# Fitting a minibinder to an Rrf2 family regulator

The surface covered by this binder is mostly helical and rich in arginine and lysine, with aromatic and aliphatic side chains among the charges and a proline-containing loop alongside. It belongs to an Rrf2 family transcriptional regulator from a candidate-phyla bacterium. The binder is a 63-residue miniprotein. All structures and effects of sequence changes described here are computed, not measured.

Target sequence: MFLTRRSDYGLQAVFALARSSGFVSAKQIAQERNLPAAFVKKLLQKLCRAGLVKASVGKQGGYRLARAPEKISIRELLQALEGDLAPVSCLARDHRCDLADGCTTQHIWAQIDHKIQEALESISLKDIL

Starting binder: MPYTKEDLTALVELLVEDGEFRKLSTFSDFLRKMRKEYGVDVEKFYDFLKQLWDKFKEEEANQ

At the start, the binder's first helix lays Ala10 and Leu14 against the target's Phe39. Its acidic residues, with Glu20 in the following loop, pair with the target's Arg5, Arg6, Lys42, Lys46 and Arg49. The binder's Met1 and Tyr3 rest on the target's Pro36. Each trial changes the current lead, initially this starting design.

## Trial 1: E6Q+E13D+L14Y

If E6Q+E13D+L14Y is introduced, the predicted verdict for binding is a large impairment. In the lead, binder Glu6 grazes target Arg5, Glu13 forms a salt bridge with target Arg6, and Leu14 nestles among the target's Arg6, Phe39, Lys42, Leu43 and Lys46. The variant has no reliable placement. Tyrosine may crowd that site, but the changes cannot be judged separately.

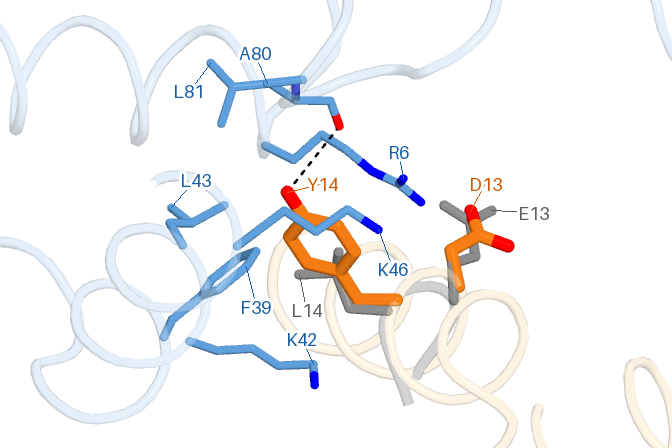
L14Y and E13D, with old side chains gray, new ones orange and target residues, including Arg6, Phe39 and Leu43, blue. Only one of the repeated predictions is pictured each time, with dashes for its possible hydrogen bonds; some don't hold up in repeat predictions, and the text doesn't count them.

## Trial 2: D18E

Following D18E, the target is expected to be bound far worse than by the current lead. Asp18, on the binder's first helix, bridges to the target's Lys42 and Arg49. Glutamate keeps the charge and adds only a methylene, yet no dependable complex emerges. The contacts do not explain so large a loss.

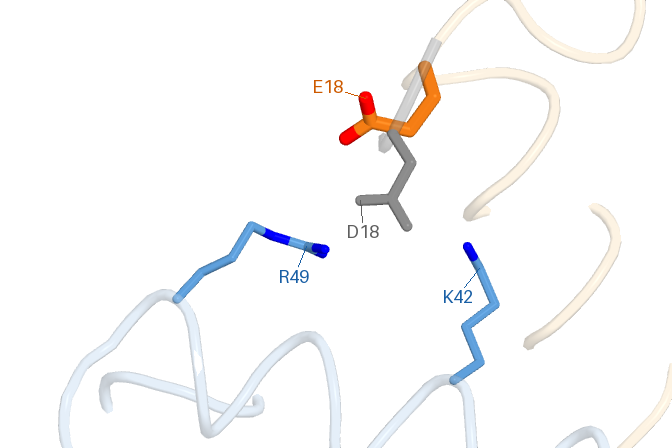
D18E laid onto the earlier pose, beside target Lys42 and Arg49.

## Trial 3: E20L

The E20L variant is predicted to bind the target far worse. The binder's loop residue Glu20 pairs with target Lys42, which leucine cannot do. The binding mode becomes uncertain, plausibly because this lysine loses a counter-charge.

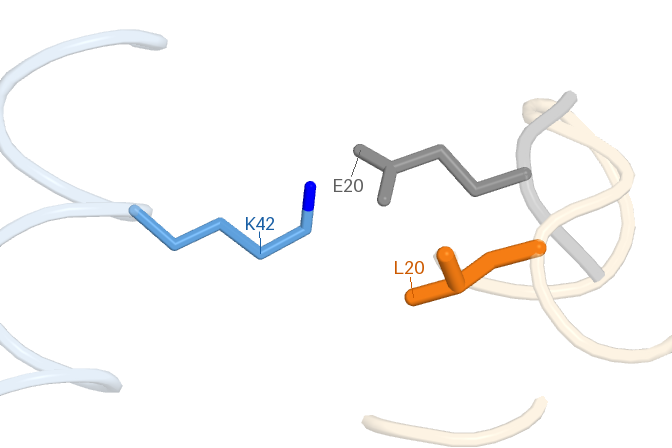
E20L overlaid on the earlier pose, near target Lys42.

## Trial 4: D7L

With D7L, the computed verdict is a severe impairment. Asp7, in the binder's first helix, forms a salt bridge with target Arg5 and both hydrogen-bonds to and leans on target Tyr9. The variant finds no convincing fit, suggesting that a purely aliphatic side chain poorly suits these polar partners.

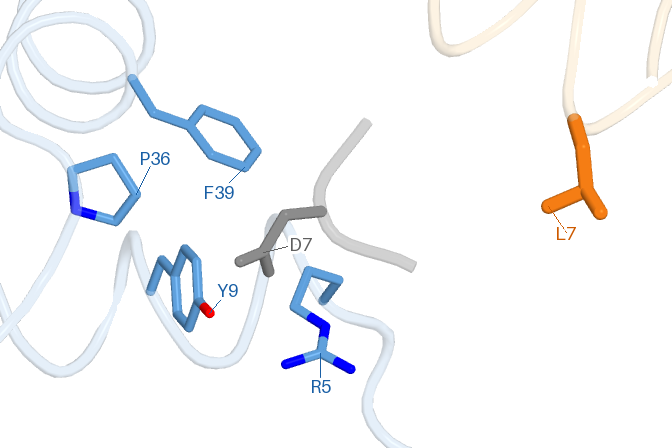
D7L on the earlier pose, with target Arg5, Tyr9, Pro36 and Phe39.

## Trial 5: E6K+E37K+Y38V

After E6K+E37K+Y38V, the target is predicted to be held much less well. Binder Glu6 and Glu37 only brush target Arg5 and Ala38, respectively, while Tyr38 on the second helix covers target Ala38 and Lys42. No trustworthy arrangement remains. Added positive charge facing a basic surface and the loss of the ring could both contribute.

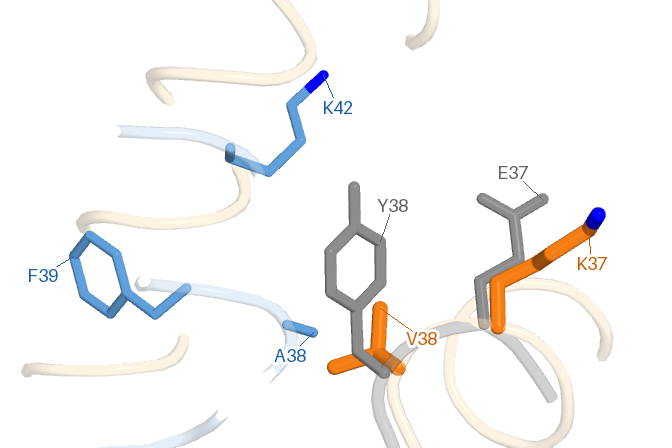
Y38V and E37K near target Ala38, Phe39 and Lys42.

## Trial 6: L15H

The L15H variant is expected to bind far more weakly. Leu15, on the binder's first helix, lies against target Lys42, whose long hydrocarbon stem is a natural partner for leucine. The more polar imidazole may serve that role badly, and the variant cannot be placed with confidence.

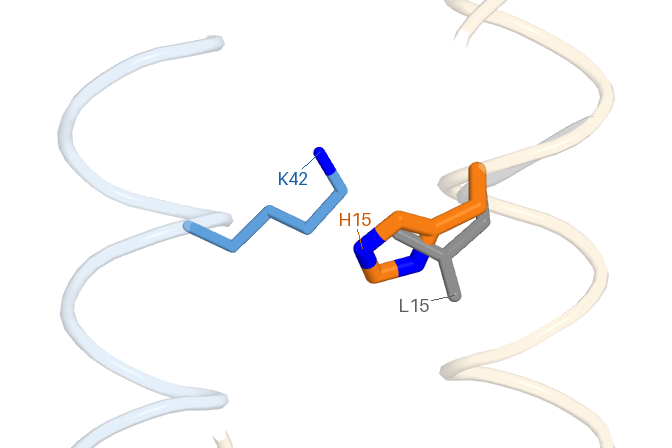
L15H superposed on the earlier pose, next to target Lys42.

## Trial 7: E17G+E20L+E37D

If E17G+E20L+E37D is introduced, binding is predicted to suffer greatly. Glycine removes the carboxylate linking binder Glu17 to target Arg6 and Lys46, and leucine removes the one facing target Lys42. E37D shortens a residue barely reaching target Ala38. The complex is unresolved, but E20L does that alone, so little is learned about the others.

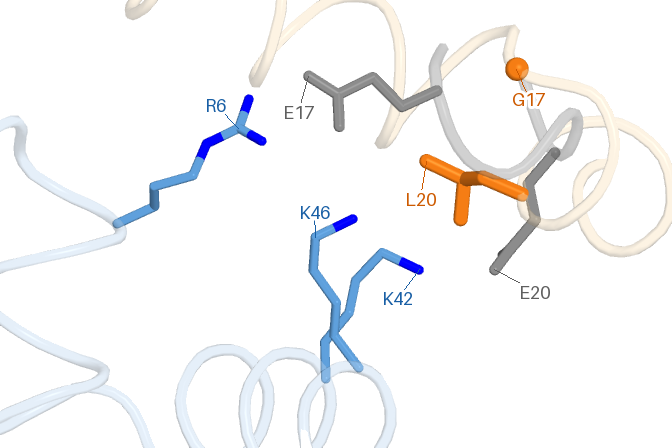
E17G and E20L on the earlier pose, with target Arg6, Lys42 and Lys46.

## Trial 8: M1I

Following M1I, the target is predicted to be bound better than by the current lead. At the binder's N-terminus, methionine touches only target Pro36, whereas isoleucine also meets target Asn34 and Leu35. Broader coverage of this loop probably accounts for the gain, although binder Leu14 loses contact with target Leu43. M1I is carried forward.

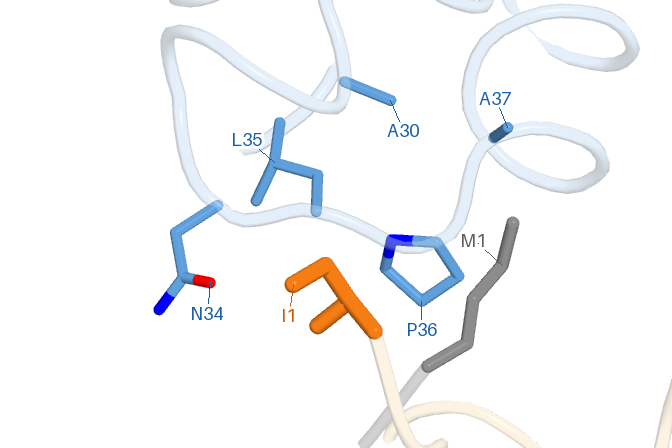
M1I beside target Asn34, Leu35 and Pro36.

## Trial 9: E6A+A10D+D18E

The E6A+A10D+D18E variant is computed to bind worse. Binder Ala6 keeps the contact Glu6 has with target Arg5. Position 10 stays against Arg5 but leaves target Phe39, which binder Leu11 now touches, and the new aspartate hydrogen-bonds to target Thr4 and the backbone of Arg5 and Arg6. Binder Glu18 pairs with target Lys42, Lys46 and Arg49, where this lead's Asp18 reaches only Lys42. Extra polar bonds thus need not improve a design, and the lead stands.

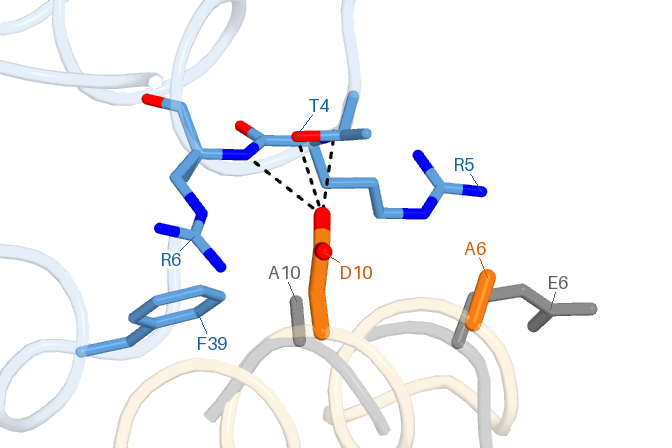
A10D and E6A with target Thr4, Arg5, Arg6 and Phe39.

## Trial 10: E6D+E13Q+Y38D

With E6D+E13Q+Y38D, the modelled verdict is a large impairment. Binder Glu6 rests on target Arg5, Glu13 skims target Arg6, and Tyr38 covers target Ala38 and Lys42. No credible complex forms. Replacing a broad ring with a small charged group is a possible cause, though it is not isolated.

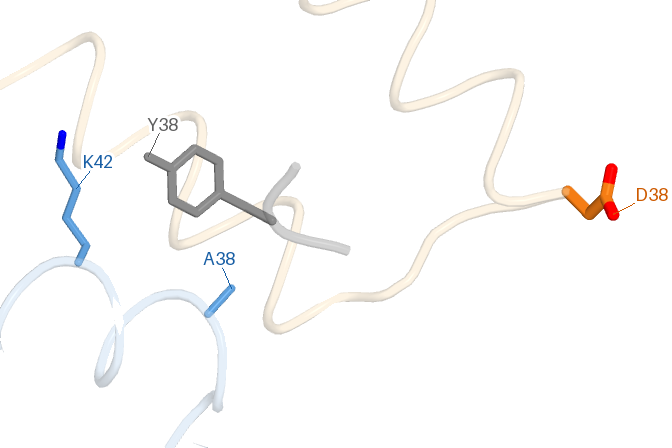
Y38D laid onto the earlier pose, near target Ala38 and Lys42.

## Trial 11: I1V+D7G+L14R

After I1V+D7G+L14R, the target is expected to be bound far worse. Valine trims the binder's contact residue for the target's Asn34–Pro36 loop, and glycine removes the side chain bonded to target Arg5 and Tyr9. Arginine puts positive charge where binder Leu14 meets target Phe39, Arg6, Lys42 and Lys46. Any of these could underlie the loss of a defined binding mode.

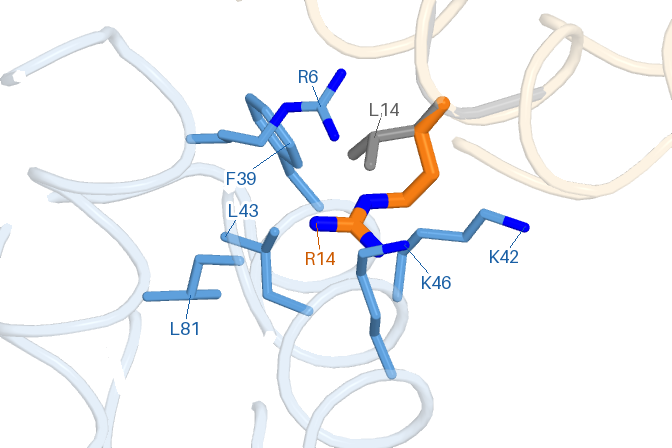
L14R on the earlier pose, among target Arg6, Phe39, Lys42 and Lys46.

## Trial 12: E17W+E20R+E37Q

The E17W+E20R+E37Q variant is predicted to bind far worse. Binder Glu17 gives up the charge that pairs with target Arg6 and Lys46, and position 20 turns positive opposite target Lys42. Glu37, at the margin by target Ala38, becomes neutral. The placement is unreliable, consistent with lost charge complementarity.

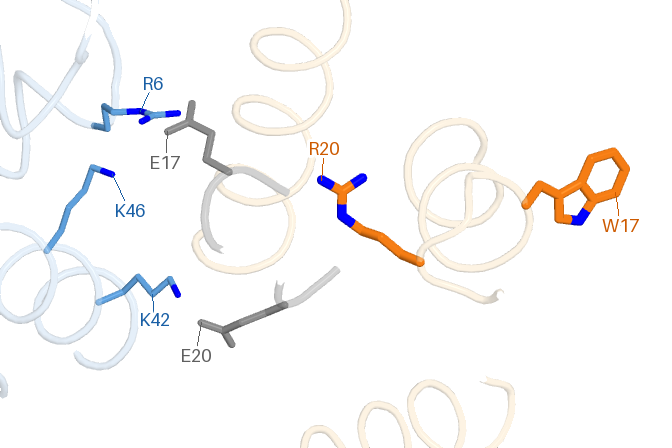
E17W and E20R overlaid on the earlier pose, with target Arg6, Lys42 and Lys46.

## Trial 13: A10D

If A10D is introduced alone, the predicted verdict is impairment. Binder Ala10 sits against target Arg5 and Phe39. Aspartate keeps the Arg5 contact and hydrogen-bonds to the backbone of target Arg5 and Arg6, while binder Leu11 takes over contact with Phe39. The new bonds may not repay the cost of stripping water from a carboxylate near that ring.

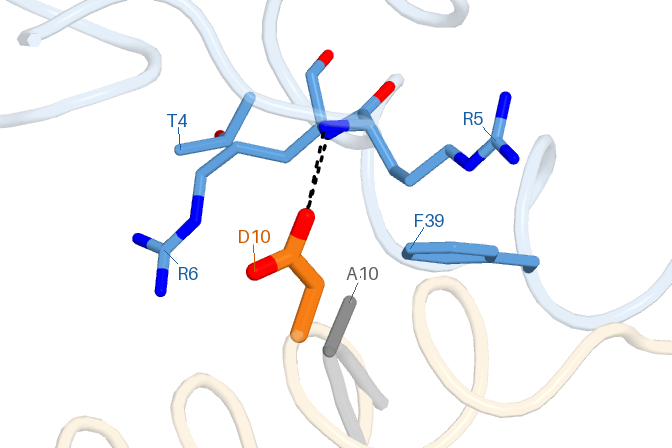
A10D beside target Thr4, Arg5, Arg6 and Phe39.

## Trial 14: I1N+D7H+E17D

Following I1N+D7H+E17D, the target is predicted to be bound better than by the current lead. Binder Asn1 stays against target Asn34 and Leu35, leaves Pro36, and hydrogen-bonds to the backbone of target Ala30 and Leu35. Binder His7 gives up the bonds to target Arg5 and Tyr9, but lays its ring against Tyr9, Leu35 and Pro36. Binder Asp17 preserves the salt bridges to target Arg6 and Lys46.

Nearby, binder Ala10 gains target Tyr9, and Leu11 gains target Phe39 and Lys42, while Leu14 leaves Phe39. A closer fit around the target's loop may explain the improvement, but no single change can be credited. The whole set is carried forward.

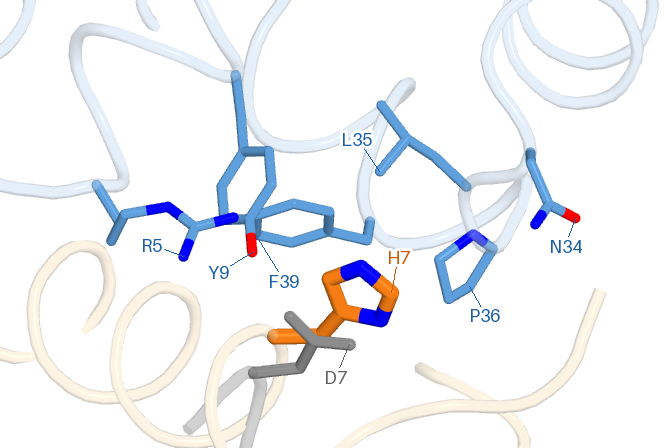
D7H among target Arg5, Tyr9, Leu35 and Pro36.

## Trial 15: L11F

The L11F variant is expected to bind much worse. Like leucine, phenylalanine at this first-helix position meets target Phe39 and Lys42, and it adds Ala38. Binder Leu14 regains Phe39, but Glu13 no longer lies against target Arg6, nor Tyr38 against target Lys42. The larger ring may wedge neighbouring contacts apart.

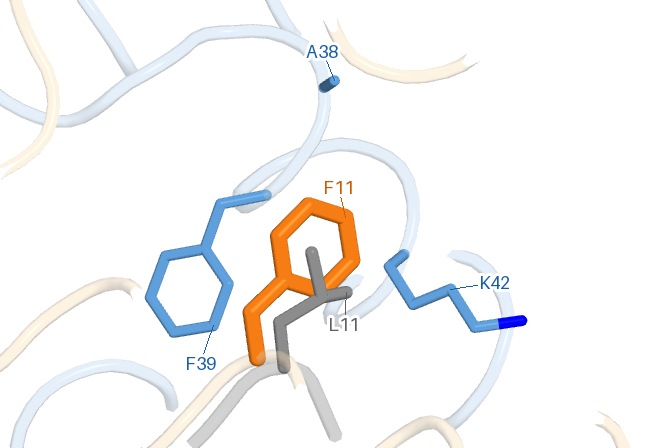
L11F against target Ala38, Phe39 and Lys42.

## Trial 16: Y3F

With Y3F, the computed verdict is a large impairment. The ring in the binder's N-terminal loop still rests on target Pro36, but the binder shifts and its Tyr38 loses target Lys42. The missing hydroxyl may help set the orientation, although no hydrogen bond to the target accounts for this.

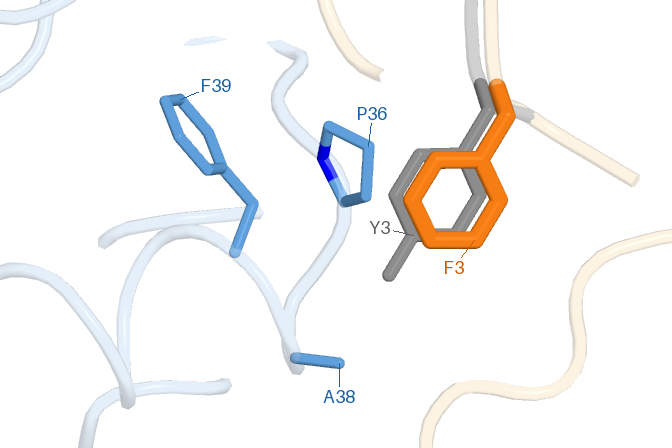
Y3F near target Pro36, Ala38 and Phe39.

## Trial 17: N1F+Y3M+E13Q

After N1F+Y3M+E13Q, the target is predicted to be held far less well. Phenylalanine lacks the amide with which binder Asn1 can bond to the target's backbone, and methionine removes the ring on target Pro36. E13Q neutralizes a binder residue that lies against target Arg6 and shares a backbone hydrogen bond with it. No reliable complex results, and the blame cannot be apportioned.

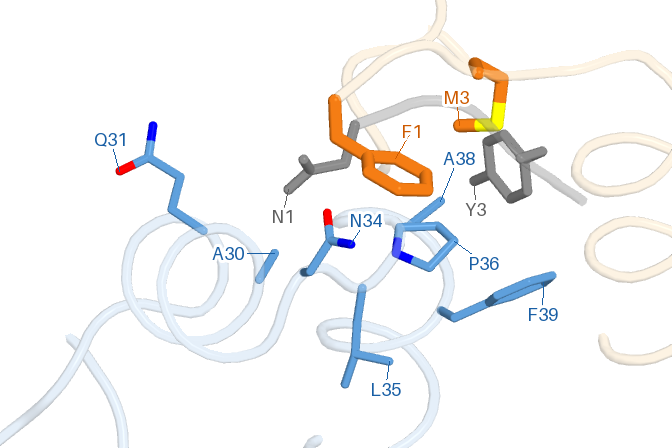
N1F and Y3M with target Ala30, Asn34, Leu35 and Pro36.

## Trial 18: E6A

The E6A variant is modelled as binding far worse. Binder Glu6 only grazes target Arg5 and Tyr9, yet without it the binding mode is uncertain. These slight contacts do not explain the result, and trial 9 retained a complex with the same change in another setting.

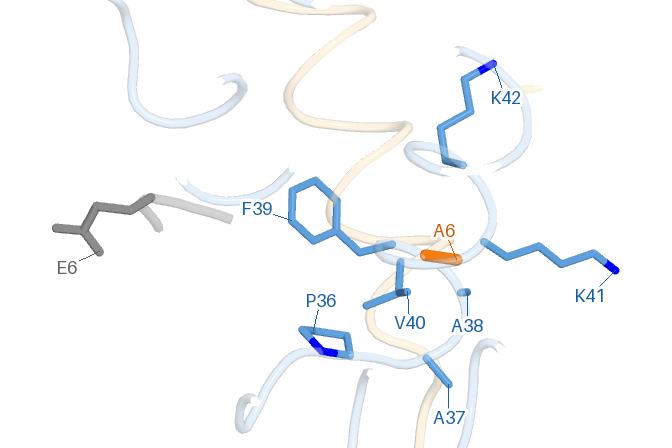
E6A on the earlier pose, with target residues Pro36 through Lys42.

## Trial 19: A10D

If A10D is introduced into the current lead, the predicted verdict is a large impairment. Binder Ala10 now fits against target Arg6, Tyr9 and Phe39. Aspartate keeps Phe39 but trades the others for a salt bridge with target Arg5. Binder Leu14 gains target Phe39 and Asp18 gains target Lys46, but the packing of binder His7 on target Tyr9, Leu11 on Lys42 and Glu13 on Arg6 is lost. The larger, charged side chain appears to disturb a snug fit.

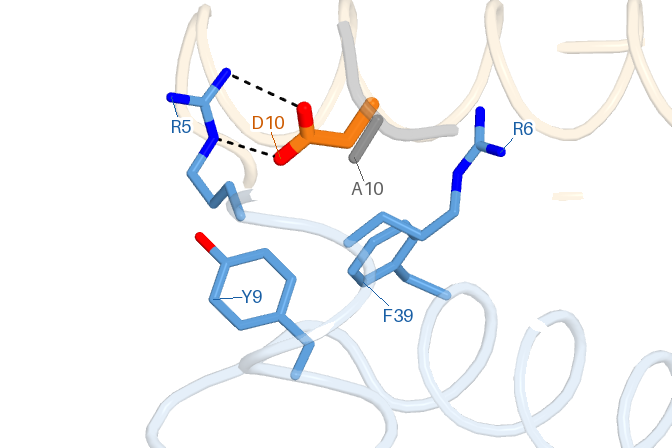
A10D among target Arg5, Arg6, Tyr9 and Phe39.

## What this target wants from a binder

The best design is that of trial 14, which differs from the start by M1N+D7H+E17D. It has a confidently modelled interface and is predicted to bind far better than the starting design.

Final binder: NPYTKEHLTALVELLVDDGEFRKLSTFSDFLRKMRKEYGVDVEKFYDFLKQLWDKFKEEEANQ

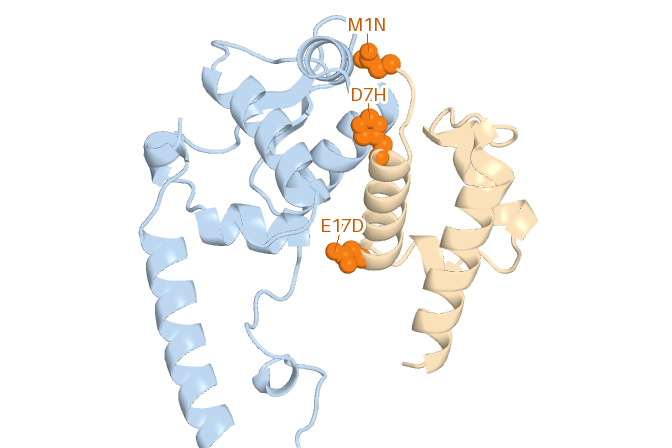
The final complex, with the target pale blue, the binder pale orange and side chains that differ from the start as orange spheres.

The predictions favor a binder that engages the target's Asn34–Pro36 loop closely. Isoleucine serves better than methionine at binder position 1, and the best combination pairs a backbone-bonding Asn1 with the ring of His7, while retaining Tyr3 on target Pro36.

Along the first helix, they favor a small Ala10 against target Tyr9 and Phe39, and leucines at 11, 14 and 15 near the target's Phe39, Leu43 and lysine stems. Binder Tyr38 adds cover over target Ala38 and Lys42. Acidic side chains at binder positions 17, 18 and 20 match the target's Arg6, Lys42, Lys46 and Arg49, and Glu6 and Glu13 are best retained. The evidence for positions 13, 14, 17 and 38 comes only from combined changes.

The predictions disfavor aspartate at binder position 10, phenylalanine at 3 or 11, leucine at 7 or 20, histidine at 15, and either E6A or D18E alone. Every variant adding lysine or arginine also fares poorly, though always alongside other changes. Extra salt bridges or hydrogen bonds are not favored when they come at the expense of close packing.